The target is cilia- and flagella-associated protein 141.

Target sequence: MSLFGVSQHRSGNKLVQRERDRIQKDEELKTRAEELESMKALATEVEFQSSSQAGSARDQRSLKRAQEGELRLARAALTMVRRAALQELLEQEHRQYAQELSRLGKAFYLQRR

Starting binder: MSEREKVFKRLIELIDEAKELLKEIYNARKNGESVDKIRKSKPFKKFWSSSKKLEKMLDKLLS

The predicted pose of the binder on its target:
Amino acid sequence: MSLFGVSQHRSGNKLVQRERDRIQKDEELKTRAEELESMKALATEVEFQSSSQAGSARDQRSLKRAQEGELRLARAALTMVRRAALQELLEQEHRQYAQELSRLGKAFYLQRR
Amino acid sequence: MSEREKVFKRLIELIDEAKELLKEIYNARKNGESVDKIRKSKPFKKFWSSSKKLEKMLDKLLS
Repeated sequence: MSLFGVSQHRSGNKLVQRERDRIQKDEELKTRAEELESMKALATEVEFQSSSQAGSARDQRSLKRAQEGELRLARAALTMVRRAALQELLEQEHRQYAQELSRLGKAFYLQRR
Repeated sequence: MSEREKVFKRLIELIDEAKELLKEIYNARKNGESVDKIRKSKPFKKFWSSSKKLEKMLDKLLS
């Protein structure tokens, strides 16, 4: 089975690790898409129910608190949608920023503008 | 249409835009491309702009 002991193909272990990382990233993206579908279903249900807001006239303060609660849920959902859509981009930007800060720290001590 | 209904309508639209952006990220990874180009793409710009507008709307209504 081996190609005559070409153990210099130690990249075989790296290839297995890269494929494992790719599979995990793909699963994470699928999970993000499923989360988005779930959030959309919930948001759609809330939007539909809002057309029947004939609340009791006795307690407008309670109605206002309920509406405010729904808006806070929408704010939380916005945060979750941003995370689901942008997590990979944010992680890459963080790595690039950390690398750039390291370079600029050294250049700053040697070079002034 | 009430301000609350507008919020949830925009949230639904934003989620659809997020799904389009996620497809772009997946395609970039599948093709071995850097995701850096995504920040300049039309799906990213649309999603980000929409998310900022929704955030402003929510901040105003909840402040």

Every structure and change in binding described here is computed, and none has been confirmed by measurement.

## Step 1: Ile12, Ile38 and Glu55

If you mutate the binder's Ile12 to Met, Ile38 to Val and Glu55 to Ile, predicted binding drops sharply. Ile12 sits among target Lys40, Ala43, Thr44 and Glu47, whereas Met12 lands on Leu36 and Glu37, suggesting that the binder has shifted. Val38 still meets target Leu89, but Ile55 cannot keep the salt bridge to target Arg82. Either the shift or the lost charge pair could be responsible. The starting design remains the incumbent.

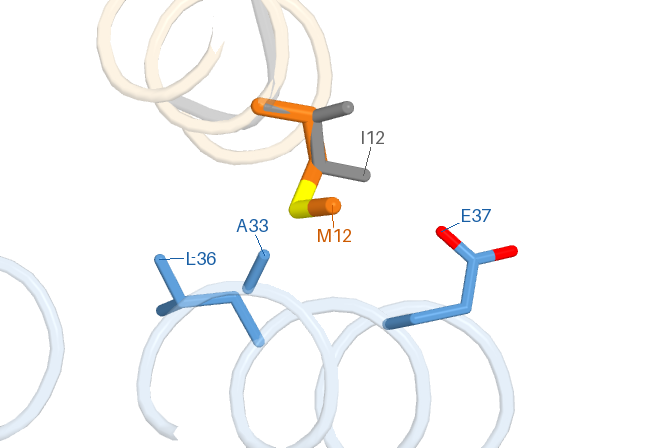
Ile12 to Met near target Ala33, Leu36 and Glu37, with the old binder laid onto the new pose, the old side chain gray, the new one orange and target residues blue. Here and below, any dashes link polar atoms that lie close in one sampled model; the text follows the consensus of the predictions, so the two can differ.

## Step 2: Tyr26

The model suggests that Tyr26 to Glu leaves affinity about where it was. Both side chains rest against target Leu29, so the ring appears dispensable, and the new charge is tolerated despite lying near target Asp26. The mutation is not kept.

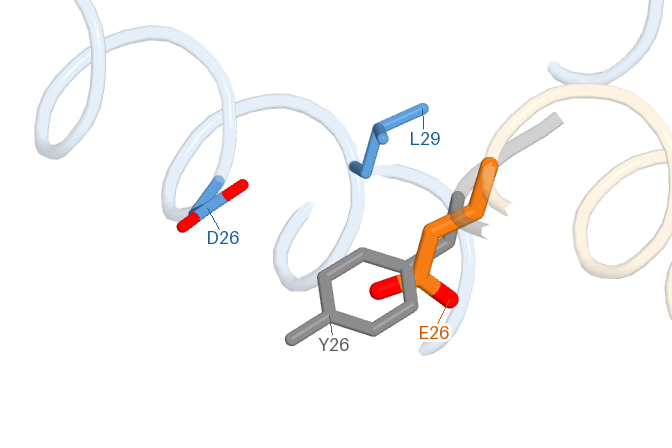
Tyr26 to Glu beside target Asp26 and Leu29.

## Step 3: Glu5 and Asp36

Changing Glu5 to Gln and Asp36 to Gln seems, in the prediction, to help binding. Glu5 lies against target Ser50, while Gln5 meets target Ser51 and hydrogen-bonds to Glu47, which the binder's Phe8 and Lys9 now also reach. Position 36 gives up its hydrogen bond to target Gln92 and only grazes Glu93. Removing acids near target glutamates plausibly eases repulsion, though neither mutation is tested alone. Both enter the incumbent.

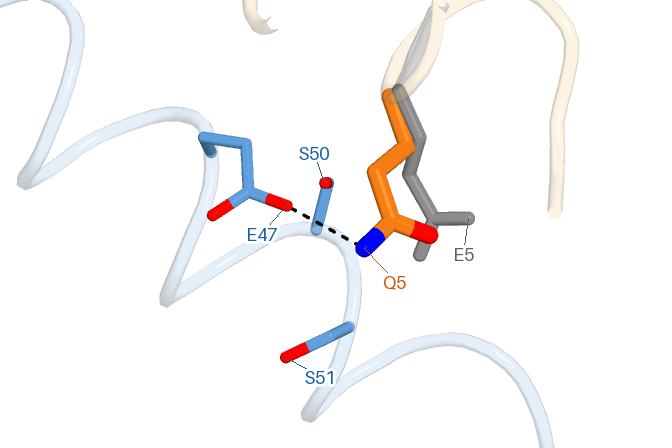
Glu5 to Gln with target Glu47, Ser50 and Ser51.

## Step 4: Lys19, Ile25 and Leu61

With Lys19 to Leu, Ile25 to Tyr and Leu61 to Tyr in place, the target is predicted to be engaged better than by the incumbent. Lys19 pairs with target Glu37 but also sits near the positive Lys40. Leucine sheds both interactions and lies along target Ala33, Leu36 and Glu37. Where Ile25 hardly reaches the target, Tyr25 covers its Ala85, Glu88 and Leu89 and hydrogen-bonds to the Ala85 backbone. Tyr61 makes less contact with target Leu71 than leucine does, so positions 19 and 25 are the likelier contributors. All three mutations are carried forward.

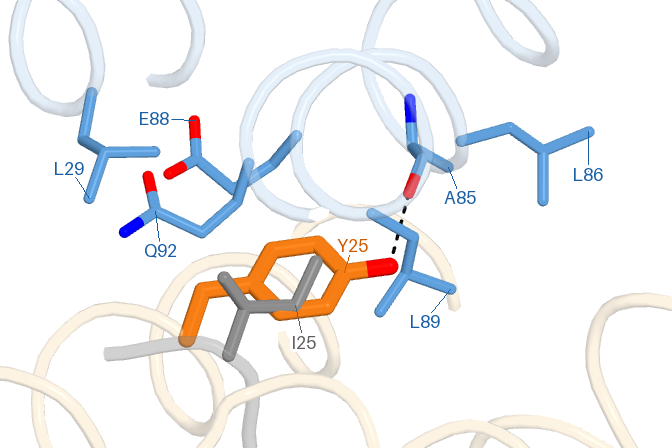
Ile25 to Tyr among target residues including Ala85, Glu88 and Leu89.

## Step 5: Arg4, Ala18 and Gln36

Together, Arg4 to Gln, Ala18 to Ser and Gln36 to Tyr are expected to leave the complex about as stable as before. Gln4 loses the salt bridge to target Glu70 but picks up Ser50, and position 18 stays at the fringe of contact. Tyr36 remains against target Glu93 without the hydrogen bond to the Leu89 backbone. Those lost polar links are apparently either modest or compensated. The incumbent stands.

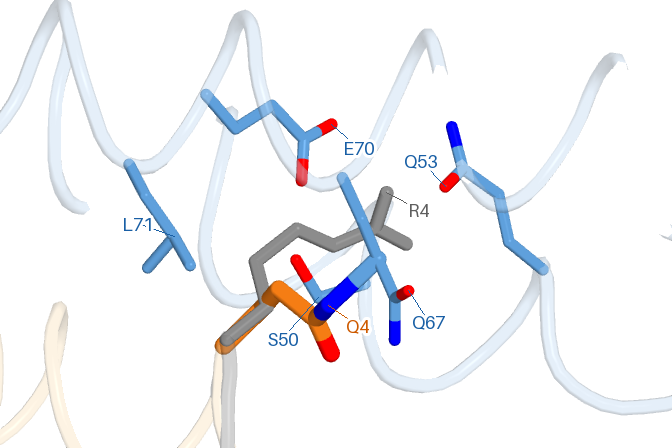
Arg4 to Gln near target Ser50, Gln67 and Glu70.

## Step 6: Phe8 and Tyr25

If you change Phe8 to Val and Tyr25 to His, computed binding goes down. Phe8 spans target Ala43, Val46, Glu47, Glu70 and Ala74, bridging two helical stretches, while valine reaches only Ala43 and Glu47. His25 touches target Leu29 and Glu88 but loses the bond to the Ala85 backbone, and the binder's Gln5 also lets go of target Glu47. Shorter reach at either mutated site could explain the loss, and neither mutation is kept.

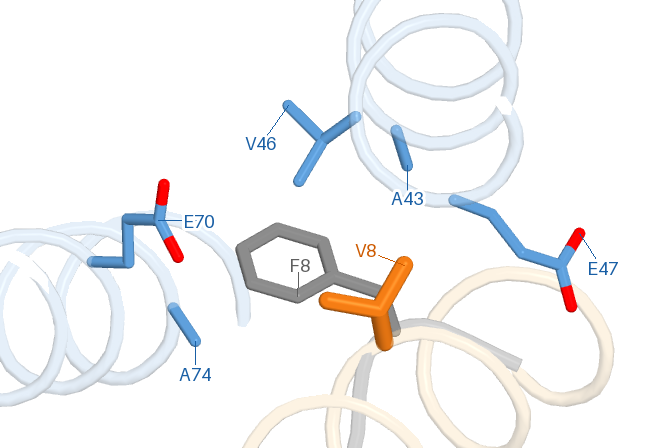
Phe8 to Val with target Ala43, Val46, Glu47, Glu70 and Ala74.

## Step 7: Arg4

The model suggests that Arg4 to Ser leaves affinity higher than before. Arginine leans on target Gln67 and forms a salt bridge with Glu70, whereas serine hydrogen-bonds to Glu70. The binder's Ser2 gains a hydrogen bond to target Ser50, and its Tyr61 closes onto target Leu71. A small residue may let the end of the helix settle better, which would fit the lack of gain in the step containing the longer Gln4. Ser4 joins the incumbent.

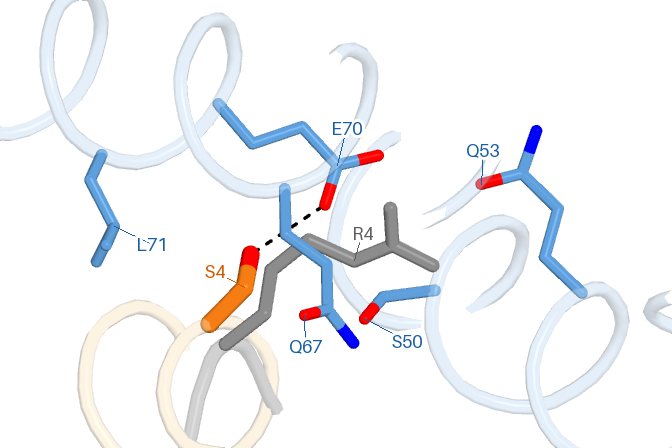
Arg4 to Ser near target Ser50, Gln67, Glu70 and Leu71.

## Step 8: Phe8

Phe8 to Leu seems to matter little for predicted binding. Leucine gives up target Ala43, Leu73 and Ala74, and the hydrogen bonds from binder Ser2 and Gln5 are lost, but it still spans from target Val46 and Glu47 to Glu70. Set beside valine, this suggests that hydrophobic reach matters more than aromaticity. The incumbent keeps Phe8.

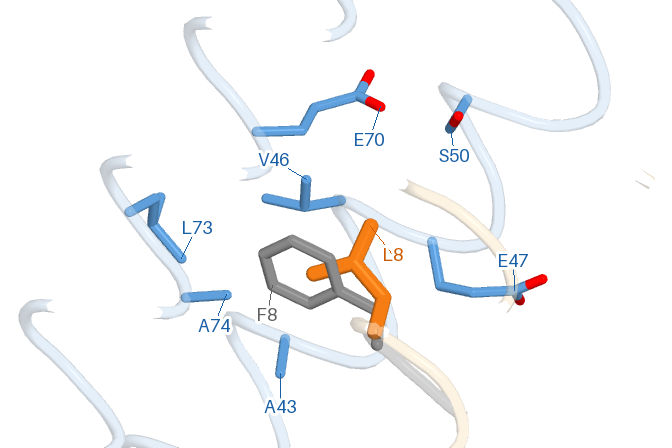
Phe8 to Leu among target residues including Val46, Glu47, Glu70 and Leu73.

## Step 9: Phe47 and Ser51

With the binder's Phe47 changed to Ala and Ser51 to Thr, modelled engagement is far worse than the incumbent's. In the incumbent, Phe47 covers target Val81, Arg82 and Ala85, while Ser51 hydrogen-bonds to that same arginine. The mutant cannot be placed reliably, so there are no new contacts to read. Losing a large hydrophobic ring is the natural suspect, but a branched threonine could also disturb the site. Both mutations are dropped.

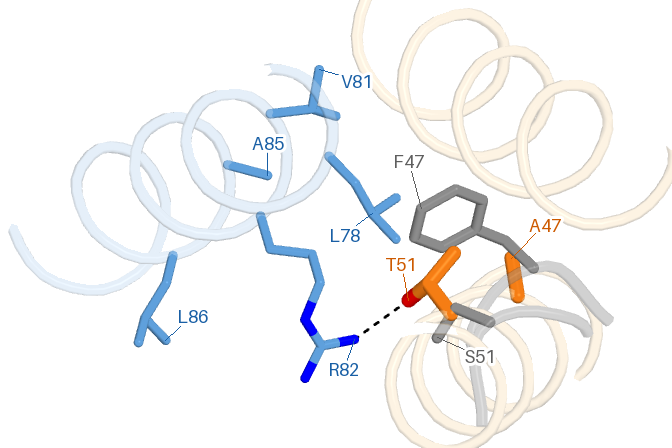
Phe47 to Ala and Ser51 to Thr with target Leu78, Val81, Arg82, Ala85 and Leu86.

## Step 10: Arg39

Arg39 to Lys is expected to leave the strength of the complex essentially unchanged. Either residue lies along target Leu89 and forms a salt bridge with Glu93, so a long, positive side chain seems sufficient. Arg39 stays.

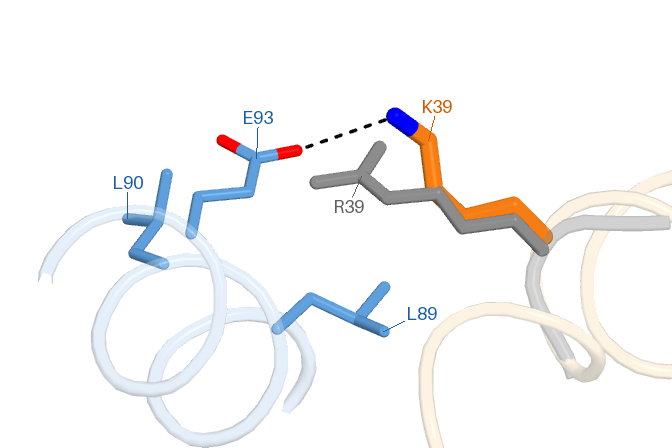
Arg39 to Lys beside target Leu89, Leu90 and Glu93.

## Step 11: Ser4, Gln5 and Phe8

If you mutate Ser4 to Lys, Gln5 to Lys and Phe8 to Lys, predicted binding falls. Lys4 pairs with target Glu70, and both it and Lys5 meet target Phe48. Lys8 hydrogen-bonds to the backbone of target Thr44 and Val46 and no longer bridges to Leu73 and Ala74. Target Glu47 loses its hydrogen bond from position 5 and its salt bridge with binder Lys9. Despite the acids nearby, a charge probably suits the Phe8 site poorly, although the three effects cannot be separated. The incumbent is retained.

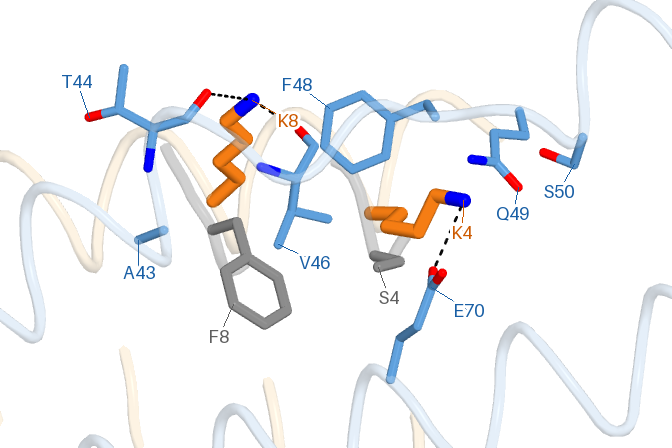
Phe8 to Lys and Ser4 to Lys near target Thr44, Val46, Phe48 and Glu70.

## Step 12: Val7 and Phe47

The model suggests that Val7 to Asp with Phe47 to Lys leaves affinity far lower than before. Val7 normally rests on target Leu71, and Phe47 on the patch around target Val81 and Ala85. No trustworthy arrangement emerges for the mutant, but burying charges on these nonpolar surfaces should be costly, especially a lysine beside target Arg82. Neither mutation is carried forward.

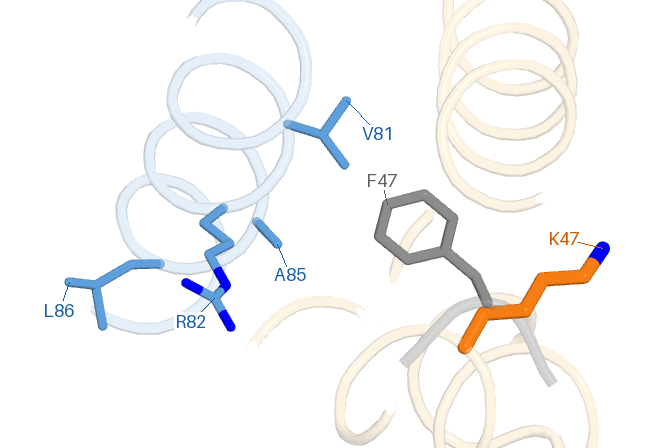
Phe47 to Lys with target Val81, Arg82, Ala85 and Leu86.

## Step 13: Lys52

Lys52 to Glu seems not to matter for computed binding. It removes a positive charge near target Arg82, but the glutamate only brushes that arginine and forms no salt bridge. The position is probably too peripheral to count, and Lys52 remains.

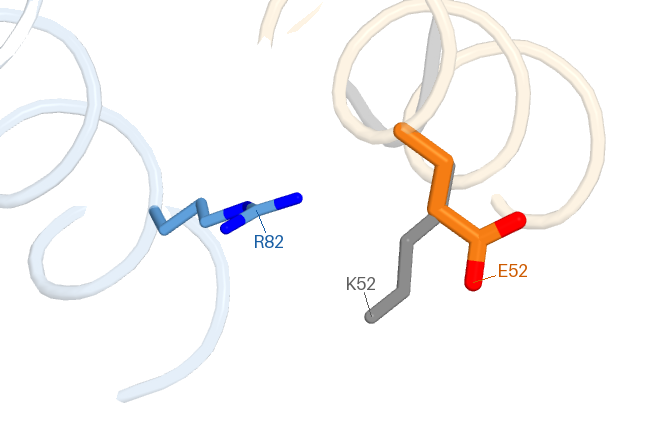
Lys52 to Glu beside target Arg82.

## Step 14: Glu3

With Glu3 to Arg in place, the target is predicted to be engaged about as well as by the incumbent. Both side chains merely skim target Leu71, which may be why reversing the charge is tolerated. A new backbone hydrogen bond from binder Gln5 to target Ser50 brings no evident benefit, and Glu3 stays.

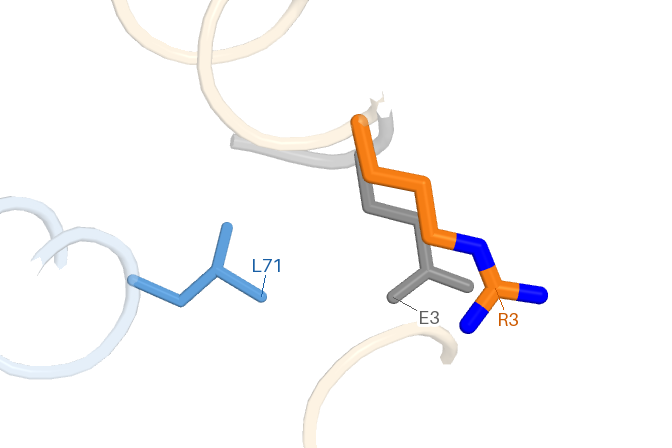
Glu3 to Arg near target Leu71.

## Step 15: Gln36

Gln36 to Glu is expected neither to strengthen nor to weaken the complex appreciably. Glutamate keeps contact with target Gln92, loses the bond to the Leu89 backbone and sits near the negative Glu93. This tolerance of an acid hints that the gain in step 3 owes more to position 5. Gln36 is retained.

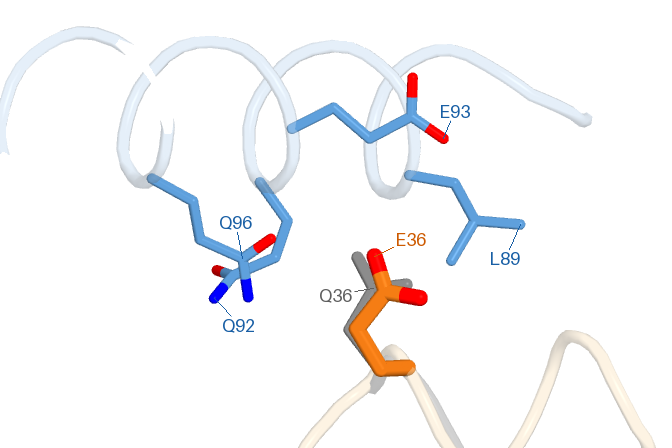
Gln36 to Glu with target Leu89, Gln92, Glu93 and Gln96.

## Step 16: Leu22 and Arg29

If you change Leu22 to Ile and Arg29 to Trp, predicted binding stays roughly put. Ile22 keeps target Leu36 but loses Arg32 and Ala33. Trp29 still meets target Lys25 but forfeits the salt bridges to Asp26 and Glu88. The contacts do not explain why these losses cost so little. Neither mutation is adopted.

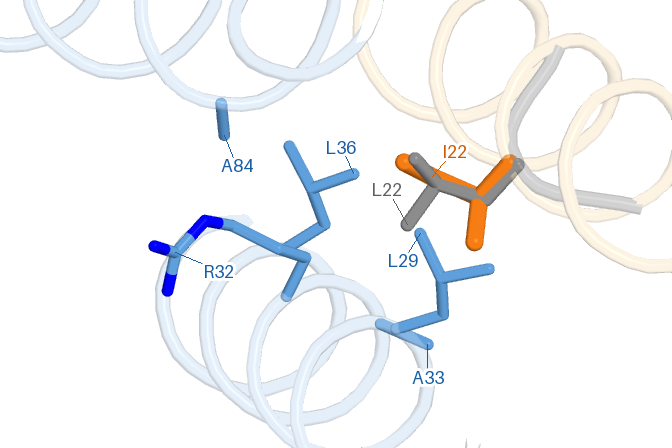
Leu22 to Ile near target Arg32, Ala33 and Leu36.

## What the target wants

The best design is the incumbent from step 7, predicted to bind far better than the start. It carries Arg4 to Ser, Glu5 to Gln, Lys19 to Leu, Ile25 to Tyr, Asp36 to Gln and Leu61 to Tyr.

Final binder: MSESQKVFKRLIELIDEALELLKEYYNARKNGESVQKIRKSKPFKKFWSSSKKLEKMLDKYLS

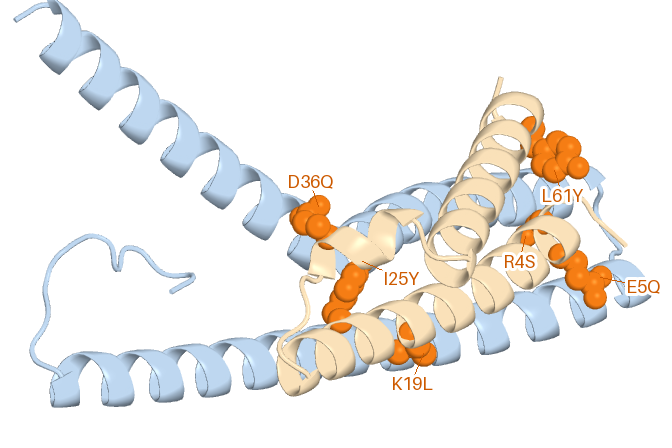
The final complex, with the target pale blue, the binder pale orange and side chains that differ from the start as orange spheres.

The predictions favor a long hydrophobic face laid along the target's helices. On the binder's first helix, Val7, Phe8, Leu11, Ile12, Ile15 and Leu19 cover target Leu36, Ala43, Leu71, Ala74 and their neighbours. Position 8 appears to need a nonpolar residue long enough to bridge the helices, such as Phe or Leu. On the third helix, Phe44, Phe47, Trp48, Leu54, Leu58 and Leu62 follow the target from Leu86 back to Leu71. Of these only Phe47 is probed, and both steps that replace it fare very badly, each with a second mutation present.

Around this core, the predictions favor a small hydrogen-bonding residue at position 4, the only gain traced to a single mutation. Gln5 facing target Glu47, Leu19 by target Leu36 and Tyr25 reaching the target's Ala85 backbone are each favored as part of a group. Binder Asp16, Arg39, Glu55 and Asp59 complement target Lys40, Glu93, Arg82 and Arg75 respectively, with lysine serving equally at 39. Binder positions 3, 26, 36 and 52 tolerate changes in charge.

The combined mutations argue against shrinking positions 8 and 47 to small residues, putting charges on the hydrophobic face, or altering Ile12 along with the Glu55 salt bridge. Nor is a salt bridge automatically worth keeping: at position 4, the predictions prefer a serine to the arginine that makes one.